The target was the chalcone isomerase-like protein of Ectothiorhodosinus mongolicus.

Target sequence: MITRAKKVWFAPLALMLMLSSSLGAVSMIPSNQDLVLKSSGTATWMRFVRVYDAALFAPSDARVEQVLQKDVPLSLKIEYLIGVSADNIVKAADVALARQHGPEVLDRYSTHIQRLHQSYQSTEPGDRYRLDYRPGEGISLWFNDQYLVSINDDKFARLYVGIWLGEQPLSERLRTALLNWED

Starting nanobody binder, numbered sequentially: QVQLVESGGGLAKPGGSLRLSCVATGTFDKILLAGWYRQAPGKDRELVAEITFDGSTNYADSVKGRFTISRDDAKNAVYLQMSDLKSEDTAVYYCNIVVGDPDIPGGAEQEYWGQGTRVTVSS

Modelled complex:
Amino acid sequence: MITRAKKVWFAPLALMLMLSSSLGAVSMIPSNQDLVLKSSGTATWMRFVRVYDAALFAPSDARVEQVLQKDVPLSLKIEYLIGVSADNIVKAADVALARQHGPEVLDRYSTHIQRLHQSYQSTEPGDRYRLDYRPGEGISLWFNDQYLVSINDDKFARLYVGIWLGEQPLSERLRTALLNWED
Amino acid sequence: QVQLVESGGGLAKPGGSLRLSCVATGTFDKILLAGWYRQAPGKDRELVAEITFDGSTNYADSVKGRFTISRDDAKNAVYLQMSDLKSEDTAVYYCNIVVGDPDIPGGAEQEYWGQGTRVTVSS
């Protein structure tokens, strides 16, 4: 009975597969087969300064109403066109959240907000963020294809996606462009 | 919420003058960009004039030298002085205001439109 050597040899592989399967099965949203480009728009400052391009990805059969209800997975891909400090990215998000929600709601999620906002990095032109949302699970943030953070709270994730897609969003022009799907 | 109150439109003769006013009320940080757009029947809305928070201005070629945009930040007001009016200036004029924090590029700007005020130039 030589099961120890096979178990040890397969244990590192099984652990890697389990980690990959766990990350891929539970927290992974985007693949080229699962999410497709639905819309895009540009965030501007004082209408003239293009700050970033944003693209919204969702399942091929999704309807915009399902995205508004946060009933389907989505990815928001953002490419910065100028340098913006991490502090200013956080401030912009905080302004949008304060517009959309009362202080009691924001206090409830203050730890989640801090964790997510501490992960932001300053940008240079061409830097990319990706925000992945999965219904019933949460959000993940990526910077230049590198994982930064996940928040496994669906209610918070819906709130945070609302910065771009909710009522009184970060930018009404960008929200309008992101919800304008060509049928 | 911010609301825009427009005034000063009406009927004018060619060569005449009108002064449009737009006052922003409600809760907001600063007016970052303000302007006037116009839409004639059957045409797309077009920029007429705009002014940034630092006072820089931009005008449509068709109104340069005839129209002057200005702002009064103490009153949260934007003005369009229209002089030497022409029949082709006949349109509905819309105030447009972008509010936000001038120190946060791309930081949660909000855009507001007025309801429009009609300007008619006819002999």

All structures and outcomes were computed predictions, not measurements, and may not reflect real binding.

The first step made E111L in the binder's CDR3, and predicted affinity for the target decreased. E111 had formed salt bridges with target R47 and R173, and the variant could not be placed reliably. Leucine cannot pair with these positive charges, which probably explained the loss. The starting design remained the incumbent.

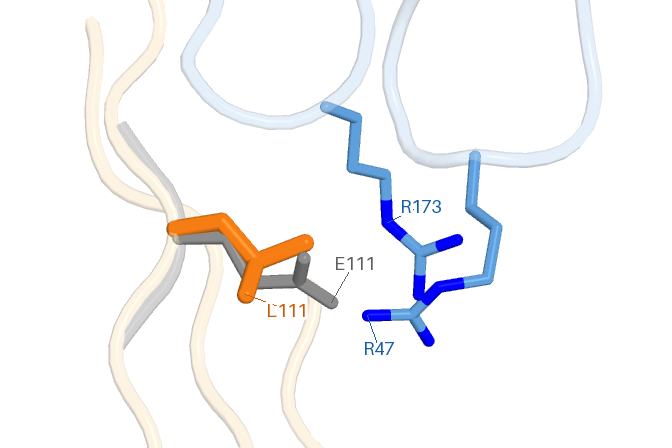
E111L is laid onto the earlier pose, with the old side chain in gray, the new in orange, and target R47 and R173 in blue. The close-ups each come from a single predicted structure, whose polar contacts are dashed; the text follows the consensus of the predictions, so the two can differ.

Step 2 combined N96Q+D103W in CDR3, and the modelled hold on the target loosened. Binder N96 had hydrogen-bonded to target R47, while D103 had only grazed target N88. The variant's pose was uncertain, and either the longer amide or the bulky indole could have been responsible.

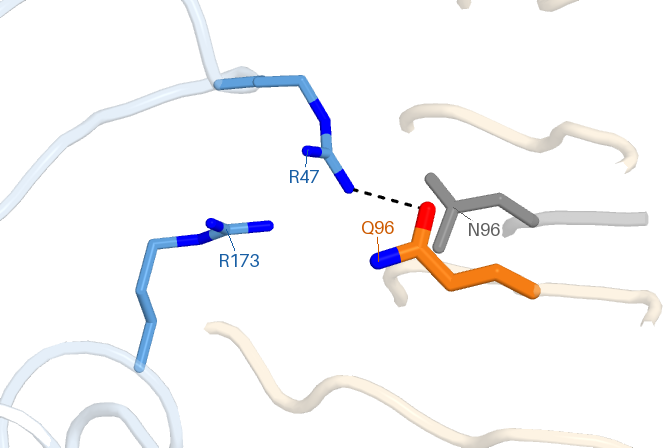
N96Q is shown with target R47 and R173.

Applied to the incumbent, E50R+G107R+E111G was predicted to disfavor binding strongly. E50 in CDR2 had lightly touched target R47 and F48, and G107 in CDR3 had brushed target A92. No dependable pose emerged. Removing the E111 salt bridges while adding arginines plausibly set positive charge against an already positive site.

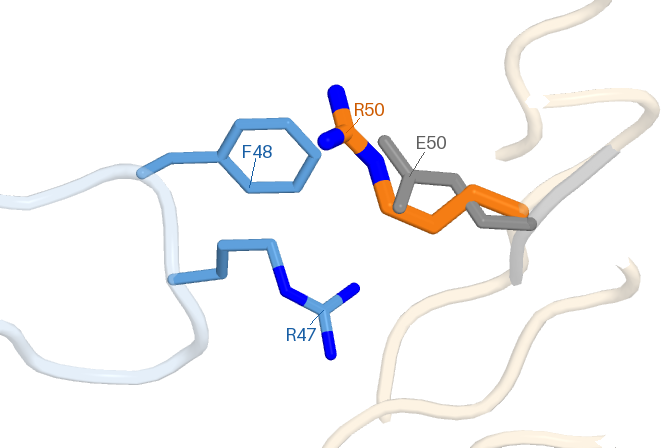
E50R is overlaid on the earlier pose beside target R47 and F48.

Step 4 assessed I104Q+E109M+E111G in CDR3; the binder was predicted to fall far below the incumbent. I104 had packed against target N88, K91 and A92, while E109 had rested on target W45 and hydrogen-bonded to the M46 backbone. These contacts and the E111 salt bridges were all put at risk together, and the variant found no clear pose.

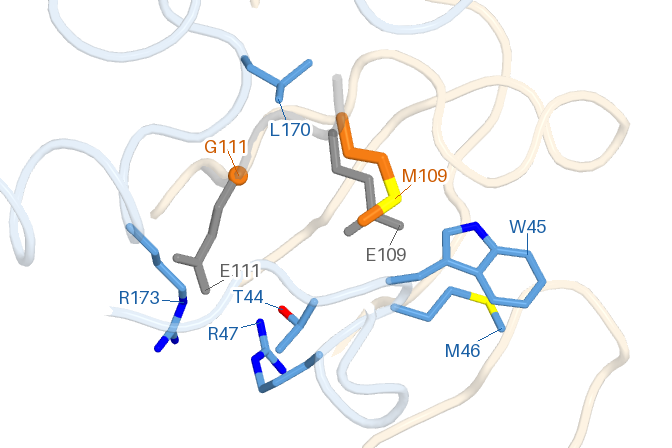
E109M+E111G is laid onto the earlier pose with target T44, W45, M46, R47, L170 and R173.

The L32F+D101N+I104L variant's computed affinity decreased. L32 in CDR1 had packed against target M46, and D101 in CDR3 had skimmed target W45. A larger ring at 32 or different branching at 104 might have spoiled the fit, but the pose was too uncertain to tell.

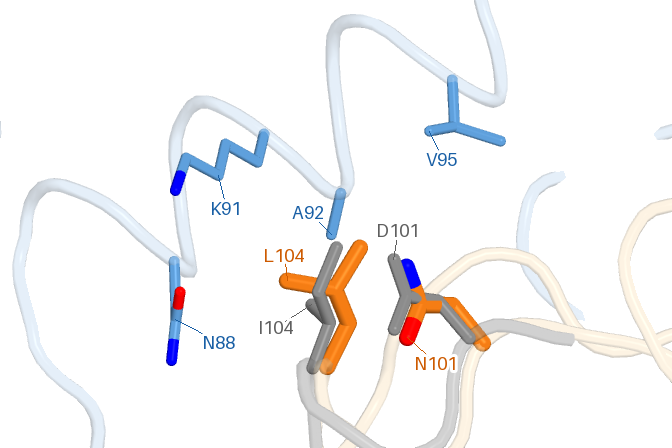
D101N+I104L is shown with target N88, K91, A92 and V95.

With N96L alone, the modelled hold was neither tighter nor looser. Leucine replaced the hydrogen bond to target R47 with packing, and binder V98 also settled against that arginine. Nonpolar contact apparently made up for the lost bond, but the edit was not kept.

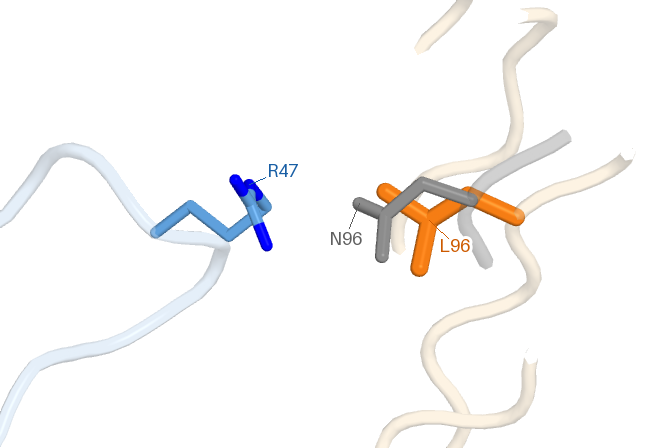
N96L is shown beside target R47.

In step 7, E50Q was predicted to be about neutral for binding. Glutamate had made marginal contact with target R47 and F48, and glutamine grazed only F48. The negative charge at this CDR2 position therefore seemed to contribute little, and the incumbent was unchanged.

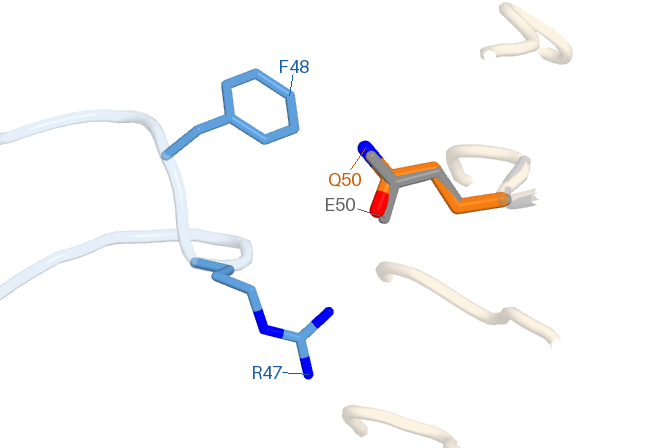
E50Q is shown with target R47 and F48, the old binder laid onto the new pose.

When E50R+D103L+G107A was assessed, the binder greatly underperformed the incumbent in prediction. The original residues had lain at the fringe of the interface, near target R47 and F48, N88, and A92, respectively, and the variant had no reliable placement. Such light contacts did not explain the drop, although repulsion between binder R50 and target R47 was possible.

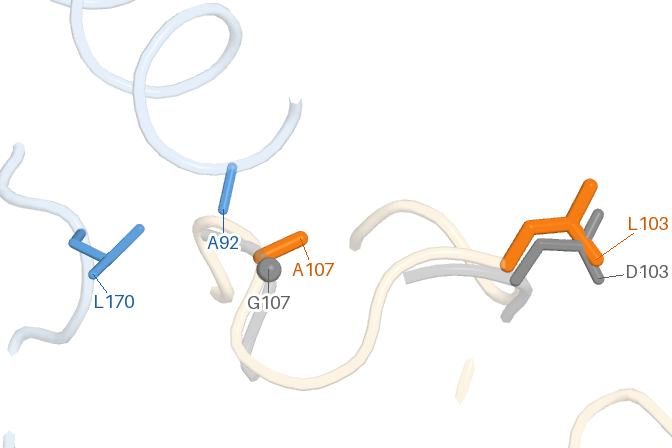
D103L+G107A is shown with target A92 and L170.

The N96K variant's expected affinity decreased. Asparagine had hydrogen-bonded to target R47, whereas lysine left the pose unresolved. Since leucine had been tolerated here, a long, positively charged side chain beside the arginine was a likelier cause than loss of the bond.

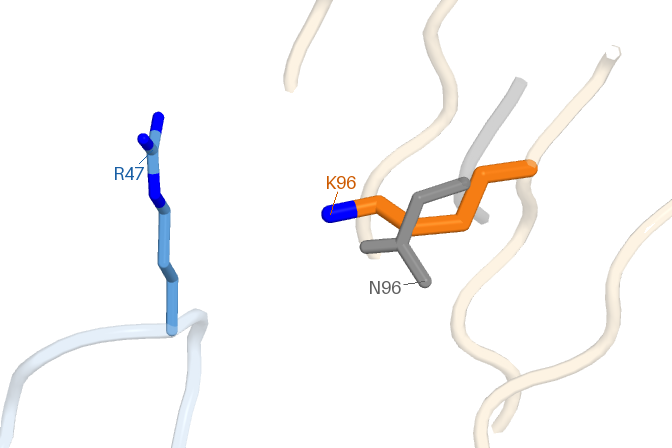
N96K is shown beside target R47.

Step 10 introduced F53Y+V98I, and the predicted hold tightened. In CDR2, Y53 packed against target M46 as phenylalanine had. In CDR3, I98 lay against target R47, which valine had scarcely reached. The extra carbon may have improved packing, though neither edit was tested alone. Both entered the new incumbent.

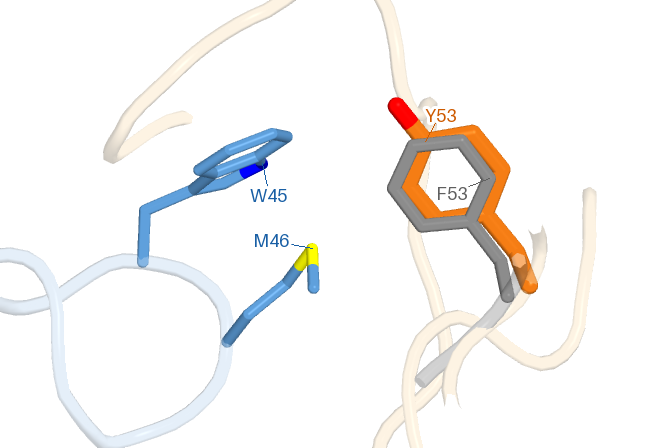
F53Y is shown with target W45 and M46.

Applied to that incumbent, A108G in CDR3 was predicted to favor binding and was carried forward. Alanine had packed against target V95; glycine instead made a backbone hydrogen bond to target R99, restoring a bond seen in the starting design. Its flexibility may have let the loop sit more comfortably against the target helix.

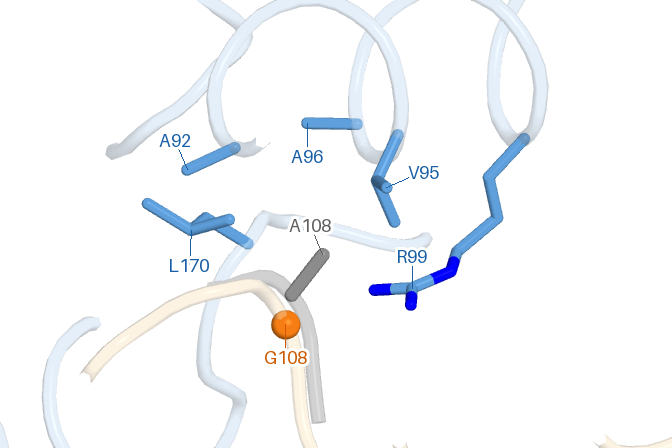
A108G is shown with target A92, V95, A96, R99 and L170.

Step 12 assessed N96T+I104V; the binder was predicted to perform much like the incumbent. T96 kept the hydrogen bond to target R47, V104 still packed against target N88, K91 and A92, and binder I98 gained contact with target M46. The replacements apparently preserved the chemistry of each position, but neither was retained.

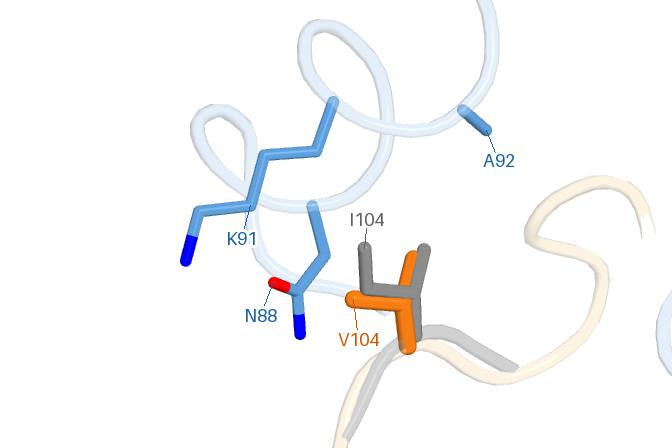
I104V is shown with target N88, K91 and A92.

The E50W+D103E+Q110L variant's predicted affinity increased, and it became the incumbent. The partners were the same before and after: binder position 50 packed against target F48, 103 hydrogen-bonded through its backbone to target N88, and 110 packed against target R99. Tryptophan may have offered F48 a broader aromatic surface, and leucine may have suited the aliphatic stem of R99, but the contributions could not be separated.

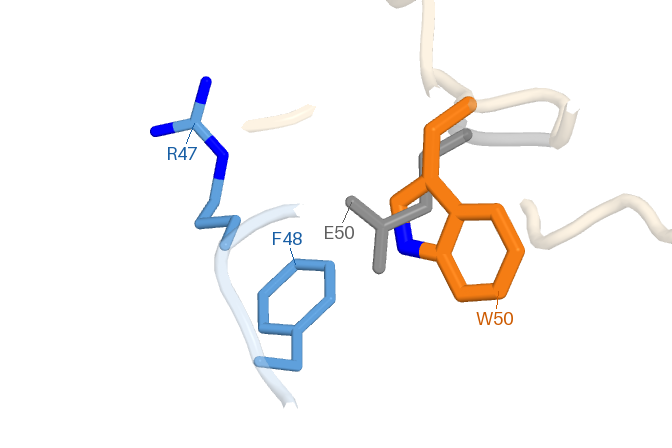
E50W is shown with target R47 and F48.

After Y53Q+G108S, the modelled hold was far looser. Q53 lost the packing against target M46 and found no stable partner. S108 hydrogen-bonded to target R99 and the L170 backbone and packed against L170, while binder framework residue Y37 gained a hydrogen bond to target R47. Losing the aromatic ring, restricting the loop, or both evidently outweighed the added contacts.

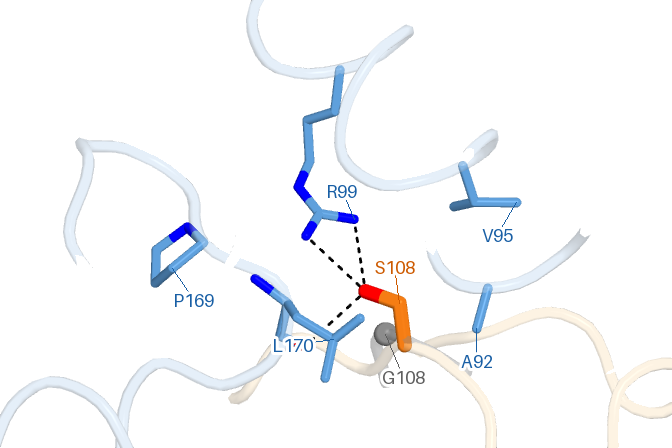
G108S is shown with target A92, V95, R99, P169 and L170.

In step 15, Y53R+G107R was expected to disfavor binding strongly. Y53 had covered target M46, and G107 had lain just within reach of target A92, V95 and L170. No trustworthy pose was obtained. Long, charged side chains probably suited these nonpolar surroundings poorly.

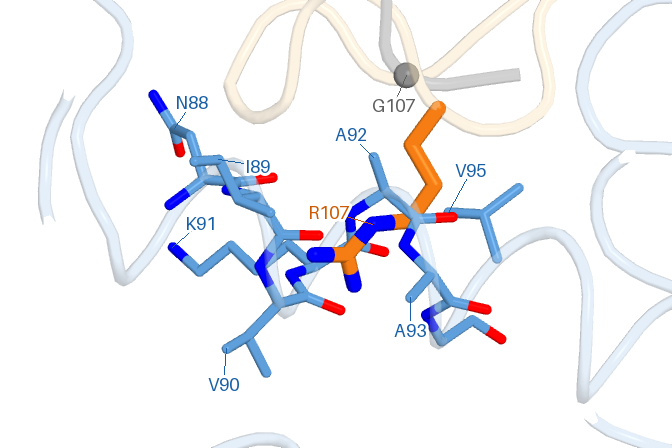
G107R is laid onto the earlier pose beside target residues N88 to V95.

Assessed alone, E109M left the binder far behind the incumbent in predicted binding. Glutamate had packed against target W45 and hydrogen-bonded to the M46 backbone, and the variant lacked a well-defined pose. Methionine can pack against a ring but is a poor hydrogen-bond acceptor, suggesting that the carboxylate had anchored CDR3 to this target loop.

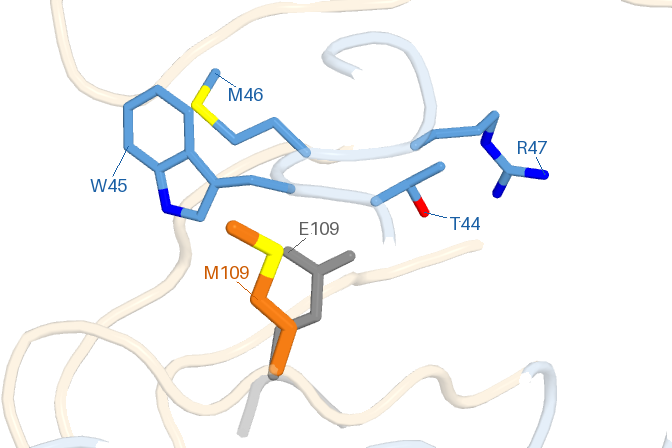
E109M is overlaid on the earlier pose with target T44, W45, M46 and R47.

The best design came from step 13 and carried E50W+F53Y+V98I+D103E+A108G+Q110L. It was predicted to bind far better than the starting design, with a confidently modelled interface.

Final sequence: QVQLVESGGGLAKPGGSLRLSCVATGTFDKILLAGWYRQAPGKDRELVAWITYDGSTNYADSVKGRFTISRDDAKNAVYLQMSDLKSEDTAVYYCNIIVGDPEIPGGGELEYWGQGTRVTVSS

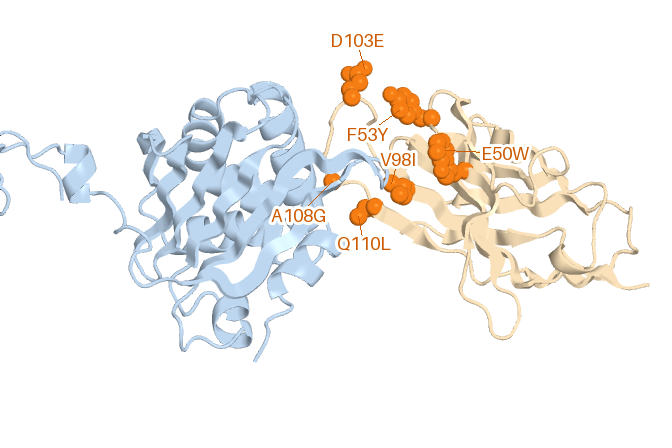
The whole final complex is shown with the target in pale blue, the binder in pale orange, and side chains that differ from the start as orange spheres.

Overall, the predictions favored acidic anchors in CDR3: binder E109 against target W45 and the M46 backbone, and binder E111 paired with target R47 and R173. Around them, they favored aromatic residues at binder 50 and 53, facing target F48 and M46, and aliphatic residues at binder 98 and 110, along target R47 and R99, although these preferences came from combined edits. Glycine was preferred at binder 108. Isoleucine or valine at binder 104 suited the helical patch of target N88, K91 and A92, and binder 96 accepted asparagine, threonine or leucine.

The predictions disfavored nonpolar replacements for either acidic anchor, as well as lysine at binder 96. Every combination that put arginine at binder 50, 53 or 107 also fared much worse, which argued against adding positive charge opposite this arginine-rich site.